Student: The target is an AlpA family phage regulatory protein from Pseudomonas: MNHSTNAPIVFLALPEVKRRTGMGTTYIYTEMNAGRFPKAVRVGKRATRWIEAEVDHWCQQRIDASRPMEPEEQAA

The starting antibody Fv, with its heavy chain (HC) and light chain (LC) each numbered sequentially, is: VH: EVQLVESGGGLVQPGGSLRLSCAASGFTSDISMMHWVRQAPGKGLEWVAYILTSVGYTDYADSVKGRFTISADTSKNTAYLQMNSLRAEDTAVYYCARIDFPPSKGDIVGLDYWGQGTLVTVSS VL: DIQMTQSPSSLSASVGDRVTITCRASQDIRRGLAWYQQKPGKAPKLLIYSASTLQSGVPSRFSGSGSGTDFTLTISSLQPEDFATYYCQQLLVDPLTFGQGTKVEIK

Predicted starting complex, target first:
Amino acid sequence: MNHSTNAPIVFLALPEVKRRTGMGTTYIYTEMNAGRFPKAVRVGKRATRWIEAEVDHWCQQRIDASRPMEPEEQAA
Amino acid sequence: EVQLVESGGGLVQPGGSLRLSCAASGFTSDISMMHWVRQAPGKGLEWVAYILTSVGYTDYADSVKGRFTISADTSKNTAYLQMNSLRAEDTAVYYCARIDFPPSKGDIVGLDYWGQGTLVTVSS
Amino acid sequence: DIQMTQSPSSLSASVGDRVTITCRASQDIRRGLAWYQQKPGKAPKLLIYSASTLQSGVPSRFSGSGSGTDFTLTISSLQPEDFATYYCQQLLVDPLTFGQGTKVEIK
């Protein structure tokens, strides 16, 4: 999940999260509340952001779930 | 008691403006999405806009984008719909509605609270 | 945008009949579907959310089923107060589109 220690942390606003995931606002908040989508961070009183690496990881998990590998091909 | 009350509808000429209000009372949710949904006479329901009141995030239907602005005043528990450059096809009953938050079981929730609606008529 | 198509557009039935209304999404919406009832001159009322979960205070004769693209609202024994128009709505992707409605008329 984490990149190298020198990689910058990138915050995404909700419109970018929607664009990358293809999900609407209602669905994102539902999945986040259920623990199935990365939790947002509060970066200000009314500023809510998502960590890019976490969103990209979630997207990869969805890709992997749609394209499952043989068990012996997965990392040991 | 949970209640949503719309006001501000009326008769306006094309190109005119109106501001609708939706006063909310009795809600205890920490996160709220306030919606506007309209219904032209004899027609079905059309989603117009929503606001996430906690962070002020907004989105709009393409048919109203650039002409309508949704906002909220959390100190008054009121959402607003500023409608500019009105057209005949904007004639409708305008409902405000709300999604109950927090979603307690990970389910996608519908619009579970609705106001009574306010009529906007746009005609020459 | 996701198109929501309801069938039939209208129907007439007798009190006590089983009534079935369908809703089809133009793409997979999982269980992201709600059903509403609207009586003439009134605001819509939420009946069912997440395809099959009955909203509090809604009579148990109402039920919902389906996932993906095909969804069904069922009224097991139609009552006189069920005269209304019924709408489905998808909530997976913005804009949150409604079906065109199904008018249920009681003989």

Tutor: Every structure and binding effect here is a computer prediction, not a measurement.

Student: The first round is HC S54D, in CDR-H2, where the serine grazes the target's Arg46. How would you characterise its impact on the bound state?

Tutor: The bound state is predicted to be essentially unaltered. The aspartate forms a salt bridge with target Arg42, which may barely repay the cost of shedding water. The starting design remains our template.

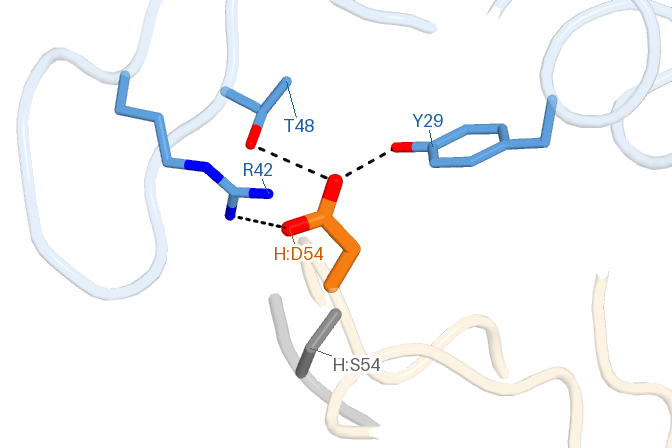
HC S54D near target Tyr29, Arg42 and Thr48, with the old side chain gray, the new one orange and target residues blue. Each close-up shows one of several predicted models, with close polar atoms joined by dashes; the text counts only contacts that most of the models share.

Student: HC Asp59 forms a salt bridge with target Lys18, and HC Phe101 rests on target Tyr29. Does combining D59L and F101N do anything to binding?

Tutor: Yes, it greatly weakens predicted binding, and no reliable pose emerges. A charge pair and an aromatic contact are removed together, so either or both could be responsible. The template stays.

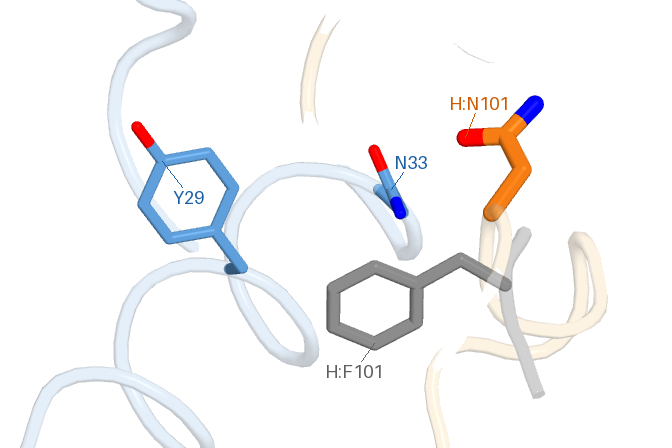
HC F101N with target Tyr29 and Asn33.

Student: HC Gly56 lightly touches target Arg46. LC Asp94 lies against target Lys18, pairs with its charge and hydrogen-bonds to the target's Thr25 backbone. With HC G56F and LC D94N, would the binder hold on more firmly?

Tutor: No, far less firmly in the prediction, with no trustworthy placement on the target. Asparagine lacks the charge that suits Lys18, and phenylalanine may strain a turn built around glycine, but we can't separate the two. Neither is kept.

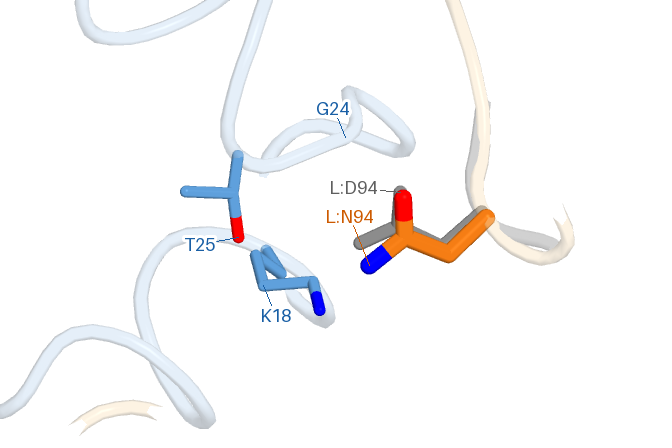
LC D94N laid onto the earlier design's pose, with target Lys18, Gly24 and Thr25.

Student: HC Val55 just reaches target Arg46 and Thr48. Would you expect V55T to loosen the hold?

Tutor: No, it tightens the modelled hold, and this becomes the template. Threonine still only brushes those residues, plus target Tyr29, though its hydroxyl may suit this polar edge. Elsewhere, HC Ile31 and Phe101 gain packing on target Tyr29 and Thr30, respectively, and HC Asp107 pairs with target Arg36, while some contacts with target Tyr27 disappear.

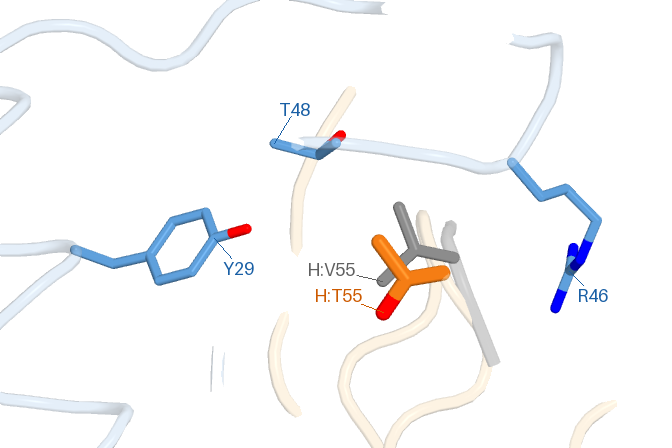
HC V55T with target Tyr29, Arg46 and Thr48.

Student: HC Tyr57 sits against target Leu14 and Pro15 and hydrogen-bonds to Lys18. Suppose someone swaps in Y57F. Is that an upgrade?

Tutor: No, a predicted downgrade, so tyrosine stays. The new ring lies against all three residues but cannot hydrogen-bond to the lysine. CDR-H3 contacts also shift, but the missing hydroxyl is the simplest explanation.

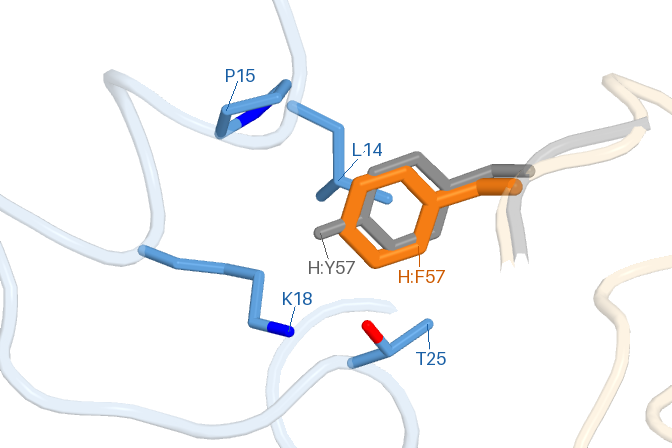
HC Y57F with target Leu14, Pro15, Lys18 and Thr25.

Student: In CDR-H3, the backbone of HC Ile108 hydrogen-bonds to target Thr30. Would the I108V variant bind better or worse than the template?

Tutor: Worse, by prediction, so it is dropped. The hydrogen bond survives, but HC Phe101 loses its packing on target Thr30. Perhaps the shorter side chain supports the loop less well.

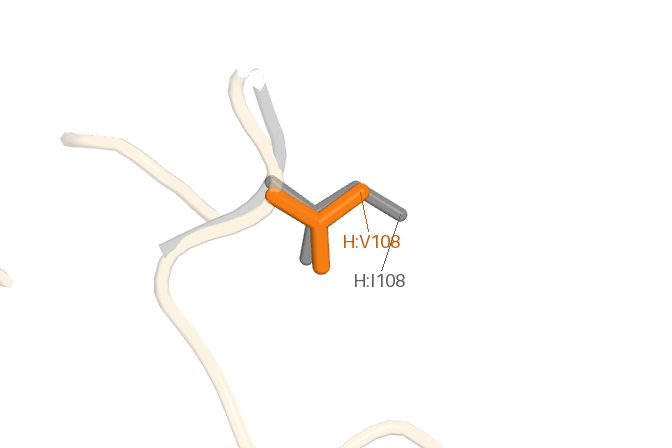
HC I108V, with no target residue close enough to be drawn.

Student: HC Gly106 skims target Asn33, and LC Gly32 skims target Tyr27. What impact do HC G106A and LC G32F together have on the bound state?

Tutor: Its computed stability hardly changes, and we keep the template. The alanine has no lasting contact, while the phenylalanine settles against target Tyr27 and Glu31. HC Val109 loses its packing on target Tyr27 and Thr30, so gains and losses may cancel.

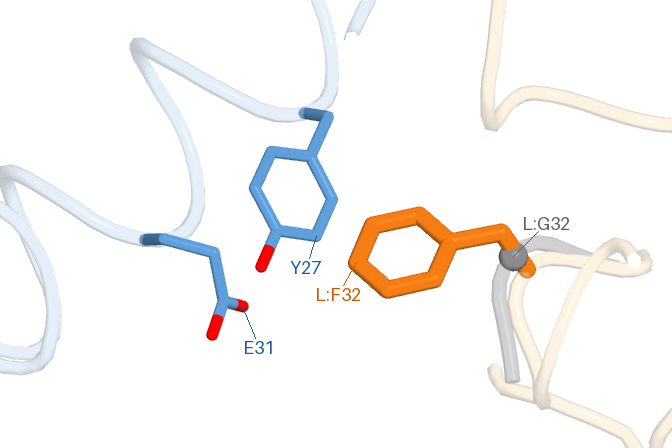
LC G32F with target Tyr27 and Glu31.

Student: LC Val93, in CDR-L3, makes slight contact with target Gly22 and Gly24. Does V93S do anything to binding?

Tutor: Not really, it's predicted to be neutral and isn't adopted here. Serine brushes the same glycines and target Met23. Valine's hydrophobic bulk apparently contributes little beside this loop.

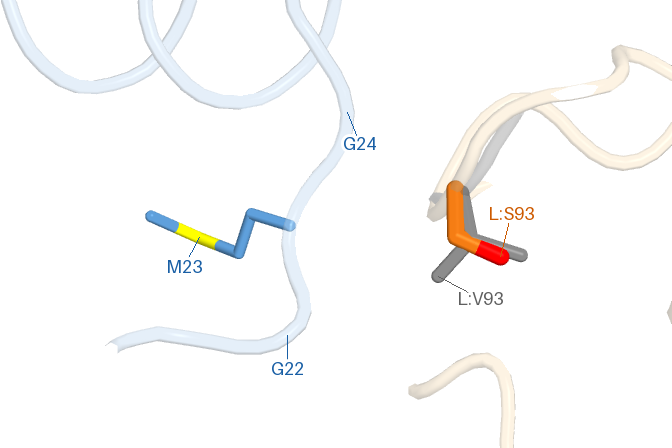
LC V93S with target Gly22, Met23 and Gly24.

Student: Back to HC Ile108 and its backbone bond to target Thr30. With I108L, would the binder hold on more firmly?

Tutor: No, about as firmly as before in the model, so isoleucine stays. Leucine nestles against target Thr26, Tyr27 and Thr30, but the backbone bond and HC Val109's packing are lost. Given the valine result, side-chain size may matter more here than branching.

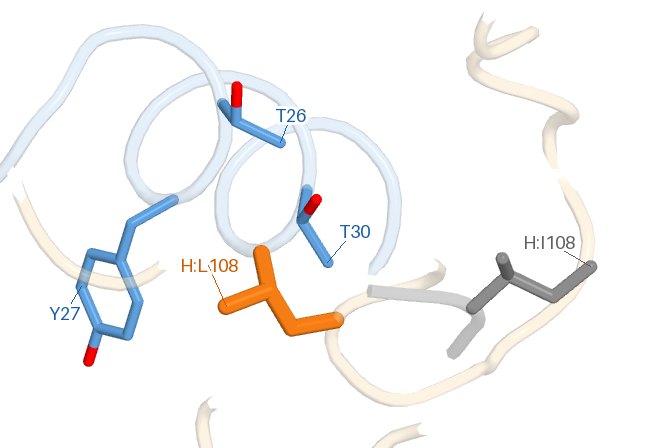
HC I108L with target Thr26, Tyr27 and Thr30, the old binder laid onto the new pose.

Student: HC Pro102 only grazes target Asn33. Would you expect P102S to loosen the hold?

Tutor: No, the predicted hold is about unchanged, and so is our template. Serine makes no consistent target contact. Neighbouring contacts rearrange, and HC Asp107 loses its salt bridge to target Arg36, suggesting that neither that bridge nor the proline is essential.

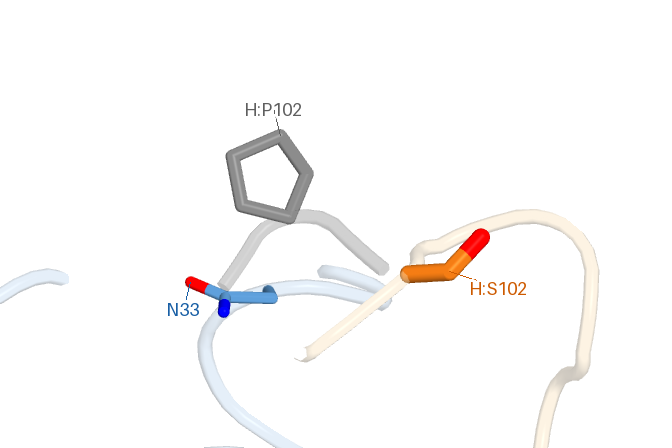
HC P102S with target Asn33.

Student: LC Leu91 lightly touches target Thr26 and Tyr27. Would swapping in L91H be an upgrade?

Tutor: No, it's computed to be a downgrade, and leucine stays. Histidine does press against target Thr26, but HC Val109 loses its packing on target Tyr27. A polar imidazole may be costly to bury here, though the contacts don't settle that.

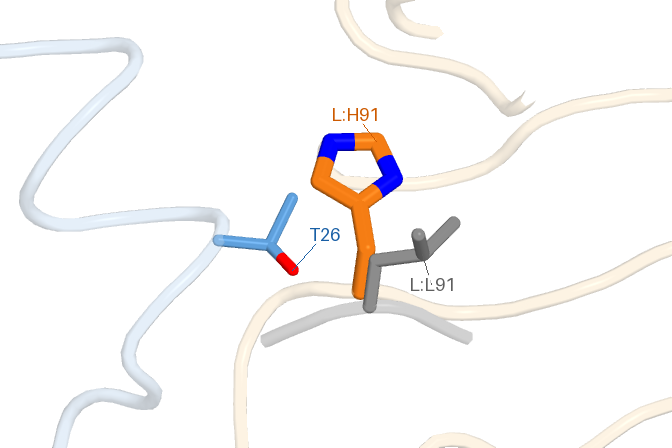
LC L91H with target Thr26.

Student: Now HC Asp59 alone, the salt-bridge partner of target Lys18. Would D59P bind better or worse than the template?

Tutor: Far worse, according to the prediction, with no dependable pose, so it is discarded. Both variants lacking this aspartate fare very badly, which points to the charge pair. Proline could also distort the binder's strand, however.

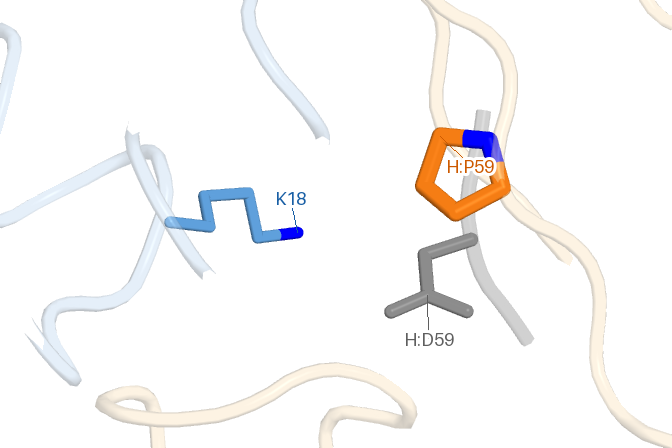
HC D59P with target Lys18.

Student: LC Leu92 leans on target Tyr27 and makes a backbone-to-backbone hydrogen bond with Gly24. How does L92F affect the bound state?

Tutor: The bound state is predicted to be stabilised, giving a new template. Phenylalanine keeps both interactions and also covers target Met23. Leucine reaches that methionine in some earlier variants without benefit, so the advantage may lie in how a broad ring fits between Met23 and Tyr27.

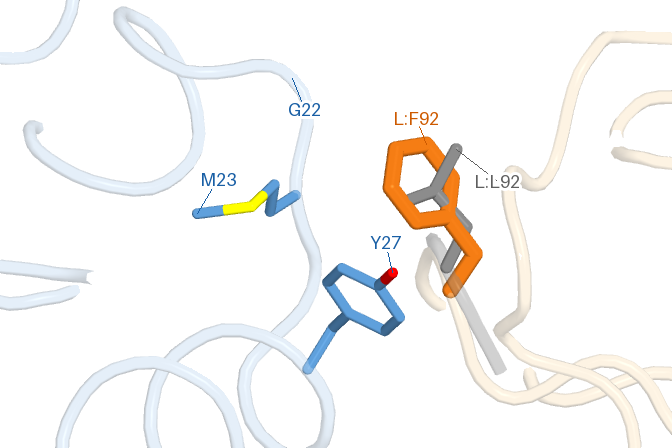
LC L92F with target Gly22, Met23 and Tyr27.

Student: HC Pro102 is at the edge of target Asn33, and LC Val93 skims target Gly22 and Gly24. Does pairing HC P102V with LC V93S do anything to binding?

Tutor: Yes, it strengthens predicted binding, and both join the template. The new side chains make only glancing contacts, but LC Asp94 now lies against target Gly24 and regains its hydrogen bond to the Thr25 backbone. The loops may sit more comfortably. V93S alone is neutral on an earlier template and P102V is never tested alone, so the credit belongs to the pair.

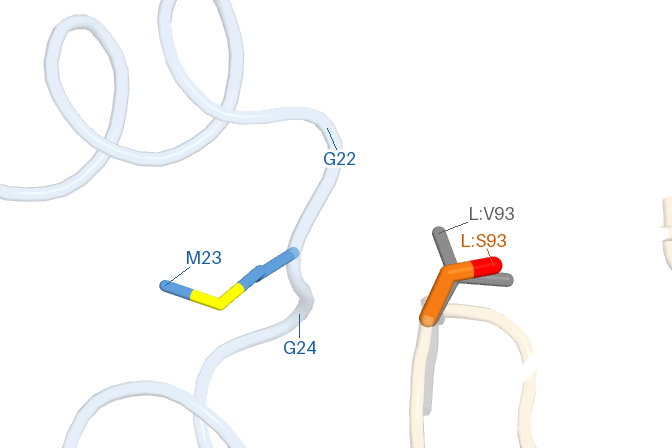
LC V93S with target Gly22, Met23 and Gly24.

Student: HC Pro103 now only brushes target Asn33. With P103R, would the binder hold on more firmly?

Tutor: No, the expected hold is about the same, and proline stays. Arginine finds no stable partner on the target, so its charge presumably adds little. Other heavy-chain contacts are traded without a net gain.

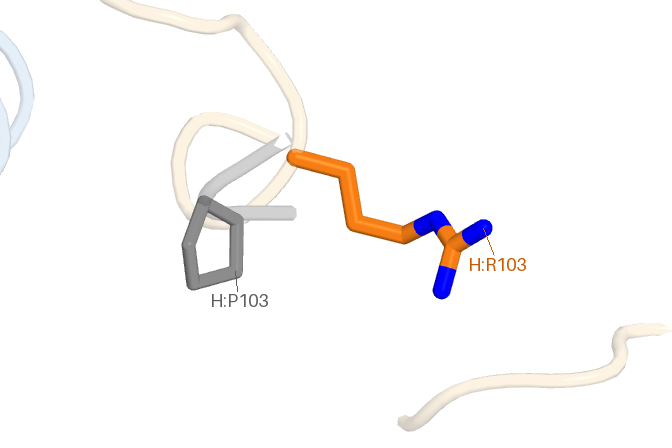
HC P103R, with the old binder laid onto the new pose and no target residue close enough to be drawn.

Student: HC Ser54 grazes target Arg46, and HC Thr55 grazes Arg46 and Thr48. Would you expect S54D with T55V to loosen the hold?

Tutor: Yes, it loosens in the model, so neither is kept. Aspartate again pairs with target Arg42, and valine makes the same light contacts as threonine. Since S54D is neutral on the starting design and V55T helps there, undoing the threonine is the likelier cause.

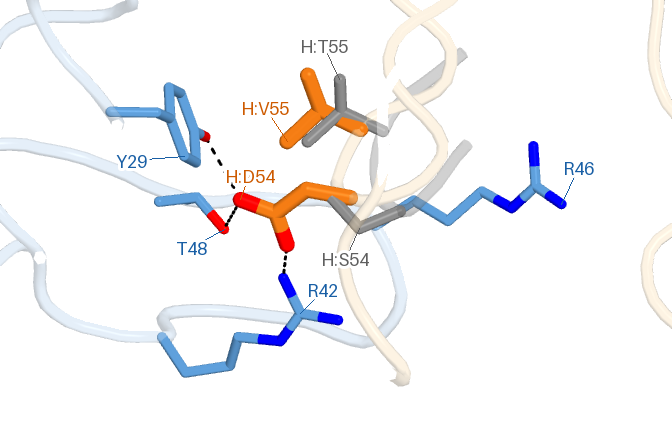
HC S54D and T55V with target Tyr29, Arg42, Arg46 and Thr48.

Student: LC Leu91 now sits against target Thr26. Would L91Y be an upgrade?

Tutor: No, more of a wash in the prediction, so the template stands. Tyrosine contacts target Thr26 and Tyr27, and its backbone hydrogen-bonds to that of Tyr27. But HC Ile108 loses its bond to target Thr30, and HC Val109 its packing on Tyr27. Unlike histidine, this larger, more hydrophobic ring seems to offset what is lost.

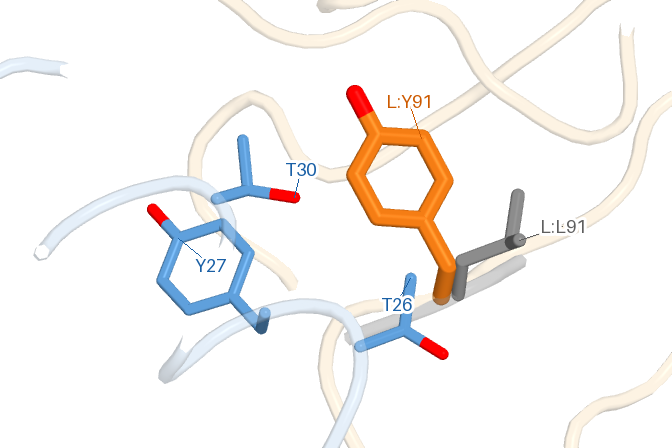
LC L91Y with target Thr26, Tyr27 and Thr30.

Student: Which design comes out best overall?

Tutor: The one carrying HC V55T and P102V with LC L92F and V93S. It is predicted to bind far better than the start, with a confidently modelled interface. Its sequence is: VH: EVQLVESGGGLVQPGGSLRLSCAASGFTSDISMMHWVRQAPGKGLEWVAYILTSTGYTDYADSVKGRFTISADTSKNTAYLQMNSLRAEDTAVYYCARIDFVPSKGDIVGLDYWGQGTLVTVSS VL: DIQMTQSPSSLSASVGDRVTITCRASQDIRRGLAWYQQKPGKAPKLLIYSASTLQSGVPSRFSGSGSGTDFTLTISSLQPEDFATYYCQQLFSDPLTFGQGTKVEIK

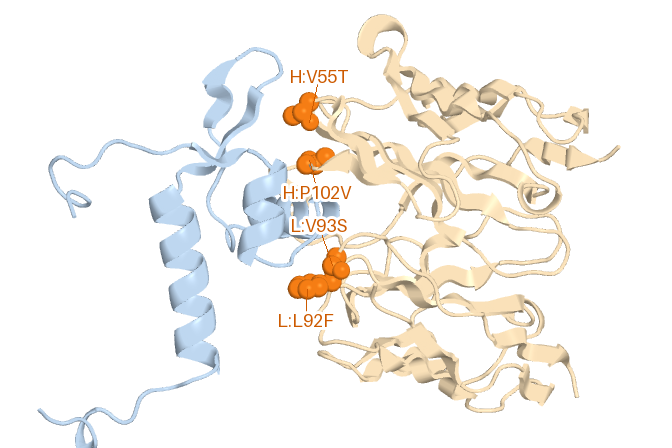
The whole final complex, with the target pale blue, the binder pale orange and the side chains that differ from the start as orange spheres.

Student: So what does this target want from a binder?

Tutor: The predictions favor surrounding target Lys18 with acidic side chains at HC 59 and LC 94 and a tyrosine hydroxyl at HC 57. The evidence for LC Asp94 is less direct, since it is only replaced alongside another residue.

They also favor hydrophobic and aromatic cover for the target's stretch from Met23 to Thr30. LC Phe92 spans Met23 and Tyr27, and LC Leu91 meets Thr26. HC Met33 and Tyr50 meet Thr25, while HC Ile31, Leu52, Phe101 and Val109 share Tyr27, Tyr29 and Thr30. Toward the edges, the preference is threonine at HC 55, and HC Val102 together with LC Ser93.

The predictions argue against removing Lys18's partners, shortening HC 108 to valine or putting histidine at LC 91. Extra charge at HC 54 or 103 brings no predicted gain, and neither does new packing that comes at the expense of a neighbour's contacts.